# An antibody against a helix and strand of thioredoxin

The surface of thioredoxin covered by this antibody Fv consisted mainly of a helix, a neighboring strand and the short turn between them. The heavy chain lay across all three, while the light chain reached the end of the helix.

Target sequence: MKILGTGCPKCRKAYANAQRAIADLGIEVKLEKVEDFDEILRYGVMITPTVVIDGRVRASGRIPSREELKQWLQECPARLS

Starting antibody: VH: QVQLVQSGAEVKKPGSSVKVSCKASGYTPYVGAMHWVRQAPGQGLEWMGWIFIDNGLTQYNEKFKGRVTITADKSTSTAYMELSSLRSEDTAVYYCARNQSYSFYWGQGTTVTVSS VL: DIQMTQSPSSLSASVGDRVTITCKASQNINKRLAWYQQKPGKAPKSLISSASTLQSGVPSRFSGSGSGTDFTLTISSLQPEDFATYFCQQYYSRPLTFGQGTKVEIK

Folding the sequences together gives this model.
């Protein structure tokens, strides 16, 4: 899972919601902040925060809820061998 | 690949504080919550709270609110649990545990004995 | 808080017996339940997650079932090394809570 955006308040809240979802599910995940502007552009989006799970944009320009994040994480196994 | 190594046993007097450490040794690109759980002699397990070492985000069991502080040092991949105003009923083994595969992976435990 | 109630609190069984331990949640926790084995003086060891998923390295004689509020851990043929205390744990909501434990003694 990647959180795209510079360290703005909404981006920090999106990241914290992802951590809460991870804790709720009892899992560990590759959870990355992507703050480099050129890397963010490669996803074809300019709006932050943006949540990417398994290469798919799931939310853009809003803070996803803890429950939405849990649902998306459960669609894609968080234990990637 | 990640091991959880805790600090050694401690003997404390009532009214004092204890700070237990838990080092996550080994590299992992994965982010998961580090939990603290205690077990009094002959008793069940009691969840105290969790922390994310990367940014210090925490959640506490309200039962321990005001007496427990969970902190982290990201540079050493170490979590800390400090329990203040110790009482004899705080005598327990204190575990750190990490979320892994929908369950806990546990440290070896730290025995804290509070005696007057 | 979600209360987790295990039954029985203790049991005695012979090597080779089928052992069944139950865990009841005070509310629906879907399949957000884990089972642990703990031997005296040792940290707990994860046996089962998501109610029924066997953890790596755990013998196949261990199995779990259930969803919602009623859950079962089964040891199909009890072995001497299975003498331990078993705990269920819900991870549906915080605070995370554990069953009081079931002590399995071998006759």
């Amino acid at each position: 899972m990647k959180i795209l955006g510079t360290g703005c308040p909404k981006c920090r809240k999106a990241y914290a919601n992802a951590q809460r979802a991870i804790a709720d599910l009892g899992i560990e995940v590759k959870l990355e902040k992507v703050e480099d502007f050129d890397e963010i552009l490669r996803y074809g989006v300019m709006i932050t925060p943006t949540v990417v799970i398994d290469g798919r944009v799931r939310a853009s320009g809003r803070i996803p809820s803890r429950e939405e994040l849990k649902q998306w994480l459960q669609e894609c196994p968080a234990r990637l061998s | 690949q990640v091991q959880l190594v805790q600090s050694g046993a401690e003997v404390k007097k009532p009214g004092s504080s204890v700070k237990v450490s838990c080092k996550a040794s080994g590299y992992t690109p994965y982010v998961g919550a580090m939990h603290w759980v205690r077990q009094a002699p002959g008793q069940g397990l009691e969840w105290m709270g969790w922390i994310f070492i990367d940014n210090g985000l925490t959640q506490y069991n309200e039962k321990f609110k005001g007496r427990v502080t969970i902190t982290a040092d990201k540079s050493t991949s170490t979590a800390y649990m400090e329990l203040s105003s110790l009482r004899s009923e705080d005598t327990a083994v204190y575990y750190c545990a990490r979320n892994q595969s929908y369950s806990f992976y546990w440290g070896q435990g730290t025995t804290v004995t509070v005696s007057s | 808080d979600i209360q987790m109630t295990q039954s029985p609190s203790s049991l005695s069984a012979s090597v080779g017996d089928r052992v069944t331990i139950t865990c009841k949640a005070s509310q629906n926790i879907n399949k957000r339940l884990a089972w642990y084995q703990q031997k005296p003086g040792k940290a707990p060891k994860s046996l089962i997650s998501s109610a029924s998923t066997l953890q790596s390295g755990v013998p196949s004689r261990f199995s779990g079932s259930g969803s919602g509020t009623d859950f079962t851990l089964t040891i199909s043929s009890l072995q001497p090394e299975d003498f331990a205390t078993y705990f269920c744990q819900q991870y549906y909501s915080r605070p995370l809570t554990f069953g009081q434990g079931t002590k399995v003694e071998i006759k």

All structures and effects described here came from computational prediction and scoring of the interface, and none was confirmed by experiment. Each trial was compared with the baseline, the best design up to that point. Antibody residues are labeled heavy or light and numbered sequentially along each chain.

## The helix face and the strand edge

In trial 1, heavy Asn55Ser + heavy Asn99Ser sent computed binding sharply down. Heavy Asn55 had donated or accepted a hydrogen bond at target Gln19, while heavy Asn99 had rested against target Gly26 and Ile27. Serine may have been too short for either role, but the variant could not be placed reliably on the target.

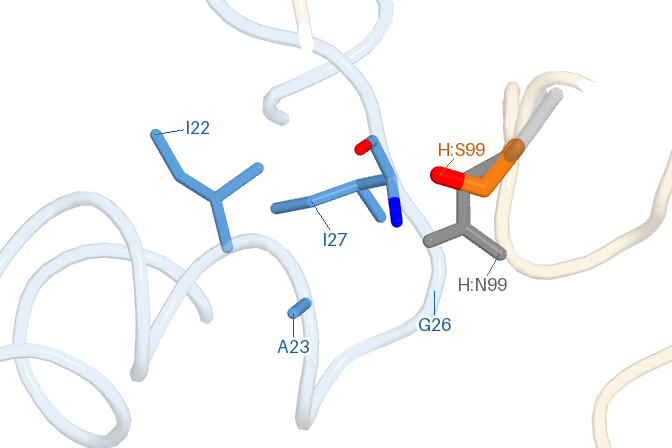
Heavy Asn99Ser is overlaid on the earlier pose, with the old side chain gray, the new one orange, and target Ile22, Ala23, Gly26 and Ile27 blue. Each close-up shows one of several predicted models, with close polar atoms joined by dashes; some don't hold up in repeat predictions, and the text doesn't count them.

Trial 2, heavy Asp54Gln + light Arg32Gln, was predicted to weaken binding. Heavy Asp54 had formed hydrogen bonds with target Tyr15 and Gln19, and light Arg32 with the backbone of target Asp24. Disturbing these bonds was a plausible cost, although the new binding geometry was uncertain.

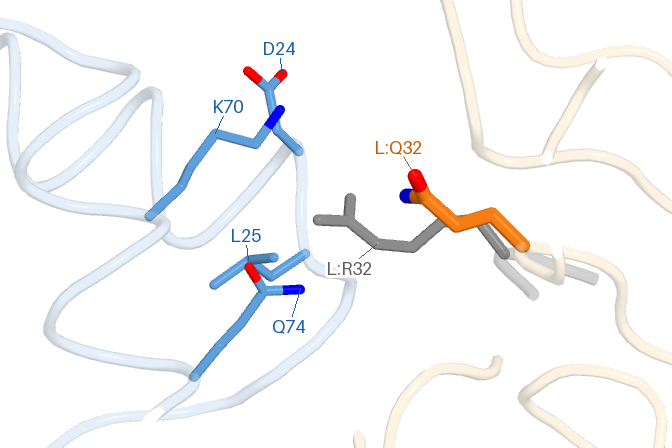
Light Arg32Gln is shown with target Asp24, Leu25, Lys70 and Gln74.

Heavy Tyr30Val + heavy Leu57Ile made the antibody of trial 3 much less likely to bind, by the model. Heavy Tyr30 had lain along target Glu28, Val29 and Lys30, and heavy Leu57 against target Ala16, Gln19 and Arg20. Both replacements branch close to the backbone and may have fitted these surfaces poorly, but no dependable structure emerged to show it.

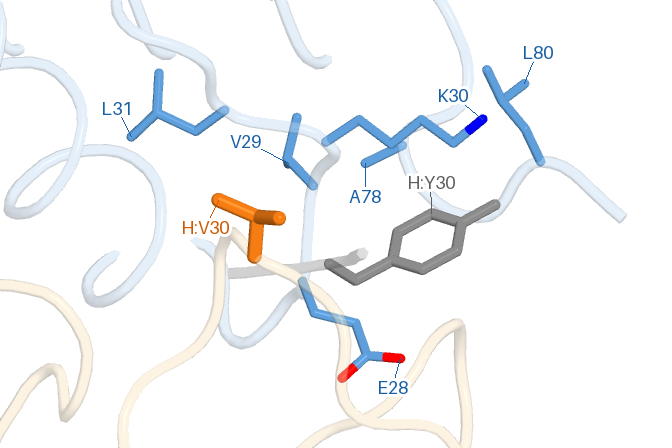
Heavy Tyr30Val is overlaid on the earlier pose beside target Glu28, Val29, Lys30 and Leu31.

With heavy Gly32Ala + light Arg32Tyr in trial 4, computed binding went up. Heavy Gly32 had only grazed target Ile22, Ile27 and Glu28, whereas alanine, with its added methyl group, packed against Glu28. Light Tyr32 gave up the bond to target Asp24 and merely brushed Gln74, but the change also removed a positive charge near target Lys70. Closer packing, reduced repulsion or both could have helped. Both changes entered the baseline.

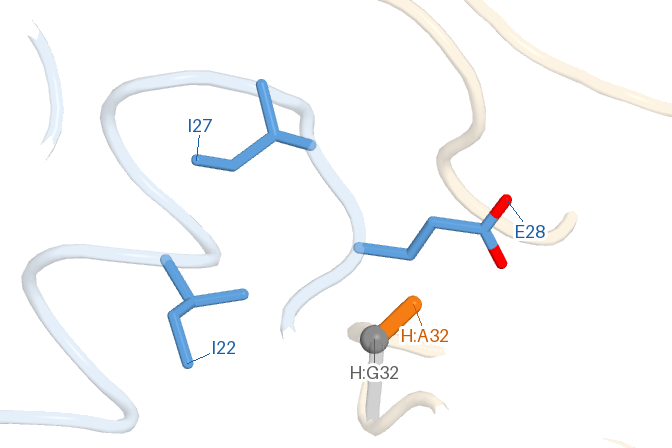
Heavy Gly32Ala is shown with target Ile22, Ile27 and Glu28.

Trial 5, heavy Pro29Ile + heavy Leu57Glu, was computed to be highly unfavorable. Heavy Ile29 kept proline's contact with target Lys30. Heavy Glu57 exchanged leucine's packing along the helix for a salt bridge to target Arg20, suggesting that a charge pair was a poor substitute for nonpolar coverage there.

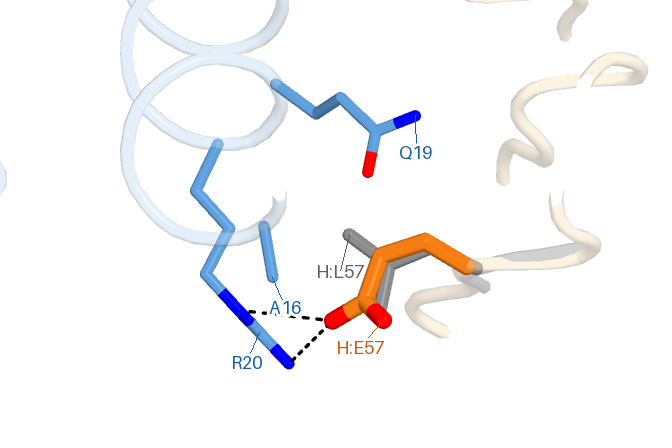
Heavy Leu57Glu is shown with target Ala16, Gln19 and Arg20.

In trial 6, heavy Tyr30Leu + heavy Asn99Val was far inferior by the score. In the baseline, heavy Tyr30 had covered the strand and reached target Ser81, while heavy Asn99 had met target Gly26. Without a trustworthy pose, this trial could not separate the loss of the aromatic ring from that of the polar amide.

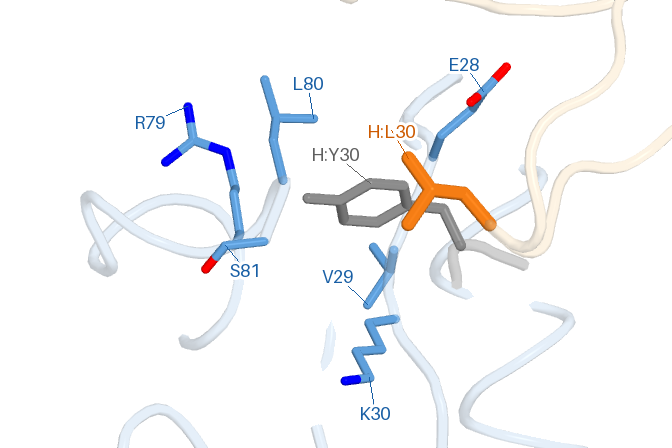
Heavy Tyr30Leu is shown near target Glu28, Val29, Lys30 and Ser81.

## The turn and its surroundings

Heavy Tyr102Arg + heavy Phe104Leu, in trial 7, was predicted to strengthen binding. Heavy Arg102 lost tyrosine's packing against target Ile27 but kept the main-chain hydrogen bond to Gly26. Neither residue at heavy position 104 made lasting contact with the target. Nearby, heavy Gln100 gained packing against target Glu28, so the loop may have settled differently, though neither change could be credited alone. Both were carried forward, and in this baseline light Tyr32 formed a hydrogen bond with target Gln74.

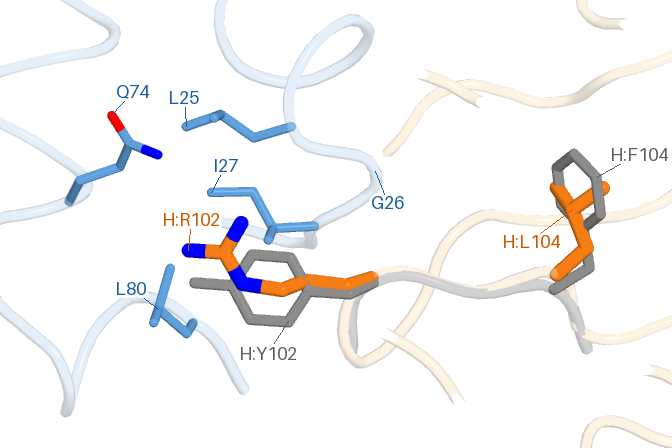
Heavy Tyr102Arg + heavy Phe104Leu is shown with target Leu25, Gly26, Ile27, Gln74 and Leu80.

Trial 8, heavy Tyr30Leu + light Asn30Ser, left computed binding about level, and the baseline stood. Heavy Leu30 covered the same strand residues as tyrosine, and light position 30 had no stable contact before or after. Heavy Arg98 gained packing against target Glu28 as heavy Pro29 lost its contact with target Lys30. This tolerance of leucine pointed to heavy Asn99Val as the likelier problem in trial 6, although the baselines differed.

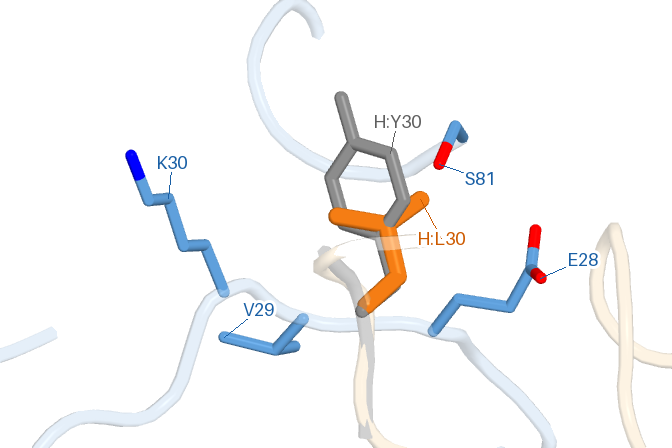
Heavy Tyr30Leu is shown with target Glu28, Val29, Lys30 and Ser81.

In trial 9, heavy Gln100Arg + light Tyr91Ala was computed to be roughly neutral and was not retained. Heavy Arg100 packed against target Glu28 as glutamine had. Light Tyr91 had only skimmed target Asp24 and Leu25, and alanine still skimmed Asp24, so the ring probably contributed little. Light Tyr32 lost its bond to target Gln74 without evident cost.

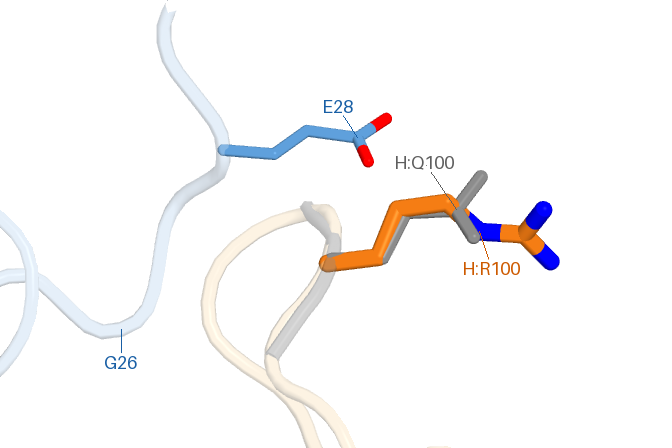
Heavy Gln100Arg is shown with target Gly26 and Glu28.

## The polar side chains of the helix

Computed binding went down with heavy Leu57Val + light Arg94Asp in trial 10. The shorter heavy Val57 reached target Gln19 but no longer Ala16 or Arg20, and heavy Pro29 lost its packing against target Lys30. Light Arg94 had paired with target Asp24 while lying near the like-charged Arg66. Aspartate reversed this arrangement, pairing with Arg66 and facing repulsion from Asp24. One charge conflict thus replaced another, apparently without making up for the lost packing.

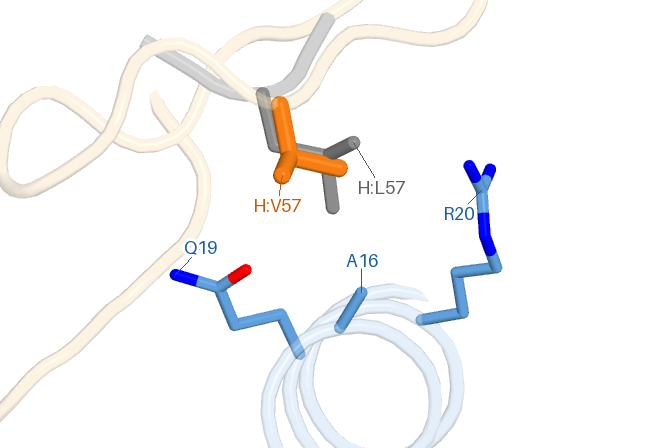
Heavy Leu57Val is shown with target Ala16, Gln19 and Arg20.

Trial 11, heavy Asn55Tyr + heavy Asn99Val, was predicted to weaken binding greatly. It replaced the asparagines that had met target Gln19 and Gly26, and no reliable complex was obtained. A second large drop involving heavy Val99 added to the suspicion against it, though the bulky heavy Tyr55 could also have contributed.

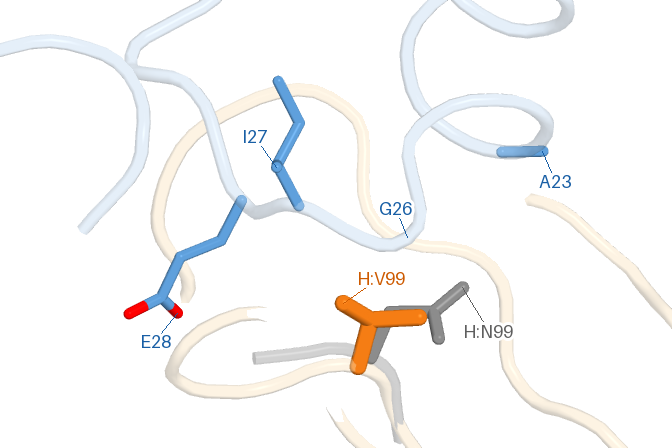
Heavy Asn99Val is overlaid on the earlier pose beside target Ala23, Gly26, Ile27 and Glu28.

## Around target Glu28 and Asp24

Heavy Thr28Asn + heavy Pro29Ile scored about even with the baseline in trial 12 and was not adopted. Heavy position 28 remained at the fringe of target Glu28, and heavy Ile29 preserved the packing against target Lys30. With isoleucine tolerated here, heavy Leu57Glu became the more probable cause of the decline in trial 5.

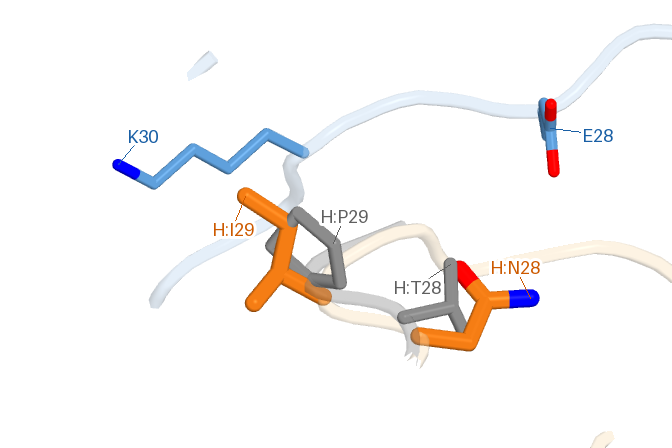
Heavy Thr28Asn + heavy Pro29Ile is shown with target Glu28 and Lys30.

In trial 13, heavy Asn99Thr + heavy Gln100Arg was computed to be unfavorable. Heavy Thr99 kept the contact with target Gly26 and added a hydrogen bond to the backbone of Ile27. Heavy Arg100 stayed against target Glu28, while heavy Pro29 lost its packing, as it had harmlessly in trial 8. These contacts did not explain the decline, but the tolerance of heavy Arg100 in trial 9 cast suspicion on threonine.

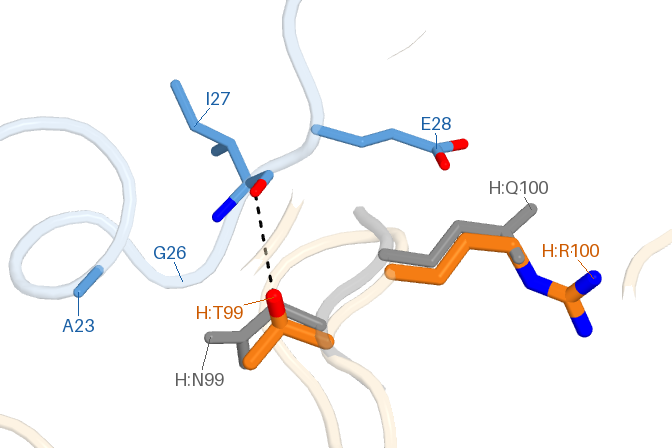
Heavy Asn99Thr + heavy Gln100Arg is shown with target Ala23, Gly26, Ile27 and Glu28.

Heavy Asn55Lys + light Arg94Ala left the design in trial 14 far less likely to bind, by the model. The original residues had supplied a hydrogen bond to target Gln19 and a salt bridge to target Asp24. Alanine could not form that bridge, and lysine may have been too long for the hydrogen bond, but the pose was too uncertain to tell which mattered.

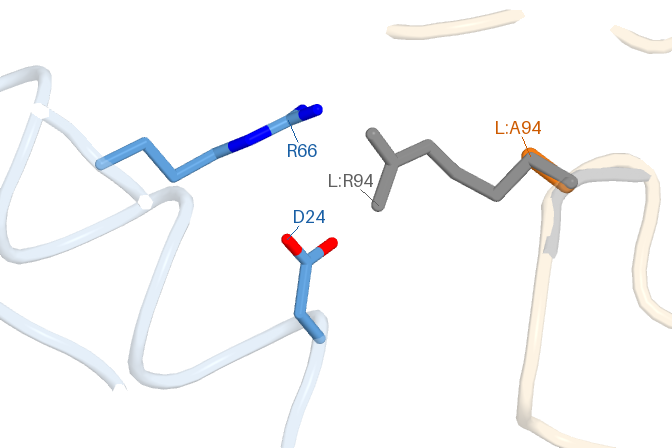
Light Arg94Ala is overlaid on the earlier pose beside target Asp24 and Arg66.

Trial 15, heavy Ala32Met + light Tyr32Lys, was inferior by the score. Heavy Met32 still packed against target Glu28, but the salt bridge from heavy Arg98 to that residue disappeared. Light Lys32 lost tyrosine's hydrogen bond and only grazed target Leu25 and Gln74. The broken bridge or the return of positive charge at light position 32 could have been responsible.

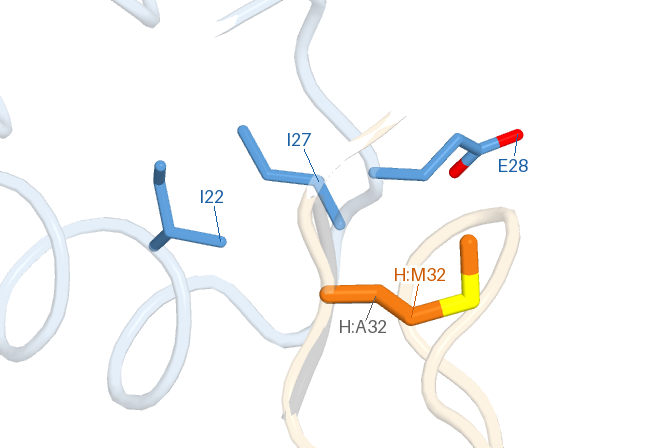
Heavy Ala32Met is shown with target Ile22, Ile27 and Glu28.

With heavy Ala32Phe + heavy Asn55Asp in trial 16, computed binding hardly moved, and the baseline was kept. Heavy Phe32 packed against target Glu28 as alanine had, so bulk alone was unlikely to explain trial 15. Heavy Asp55, similar in shape to asparagine, maintained the hydrogen bond to target Gln19. Light Tyr32 again lost its bond to target Gln74 with no apparent penalty.

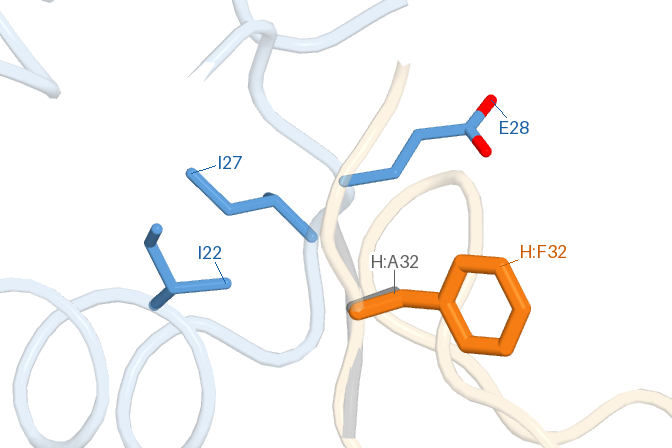
Heavy Ala32Phe is shown with target Ile22, Ile27 and Glu28.

## The whole interface

The best design was the one from trial 7, carrying heavy Gly32Ala + heavy Tyr102Arg + heavy Phe104Leu + light Arg32Tyr. It was far superior to the starting antibody by the score, and its interface was predicted with moderate confidence.

Final antibody: VH: QVQLVQSGAEVKKPGSSVKVSCKASGYTPYVAAMHWVRQAPGQGLEWMGWIFIDNGLTQYNEKFKGRVTITADKSTSTAYMELSSLRSEDTAVYYCARNQSRSLYWGQGTTVTVSS VL: DIQMTQSPSSLSASVGDRVTITCKASQNINKYLAWYQQKPGKAPKSLISSASTLQSGVPSRFSGSGSGTDFTLTISSLQPEDFATYFCQQYYSRPLTFGQGTKVEIK

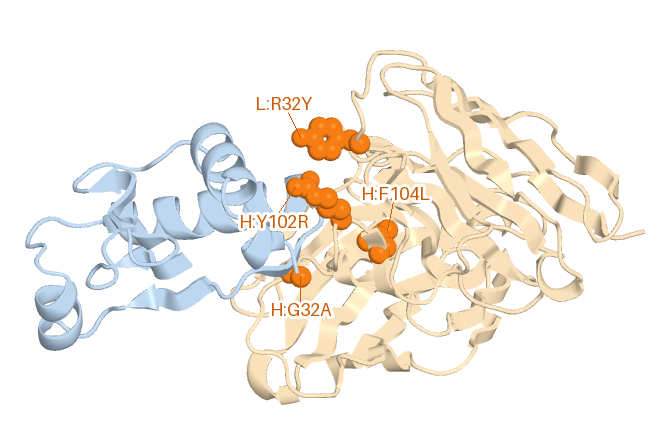
The final complex is shown with thioredoxin pale blue, the antibody pale orange, and side chains that differ from the start as orange spheres.

The predictions favored a binder that held the target's strand and turn through main-chain hydrogen bonds, from heavy Val31 to target Val29 and from heavy Arg102 to target Gly26. Around these, they favored tyrosine or leucine at heavy 30, asparagine at heavy 99, and a salt bridge from heavy Arg98 to target Glu28. Alanine at heavy 32 with an uncharged tyrosine at light 32 was favorable as a pair, as was arginine at heavy 102 with leucine at heavy 104.

Along the helix, the preferred designs kept leucine at heavy 57, short hydrogen-bonding side chains at heavy 54 and 55, and light Arg94 opposite target Asp24. The aromatic heavy Trp50 and Phe52 packed around target Ala23 but were never varied.

Because changes came in pairs, what to avoid remained an inference. The predictions disfavored designs with serine, threonine or valine at heavy 99, a charged or beta-branched residue at heavy 57, or a side chain at heavy 55 unlike asparagine in shape.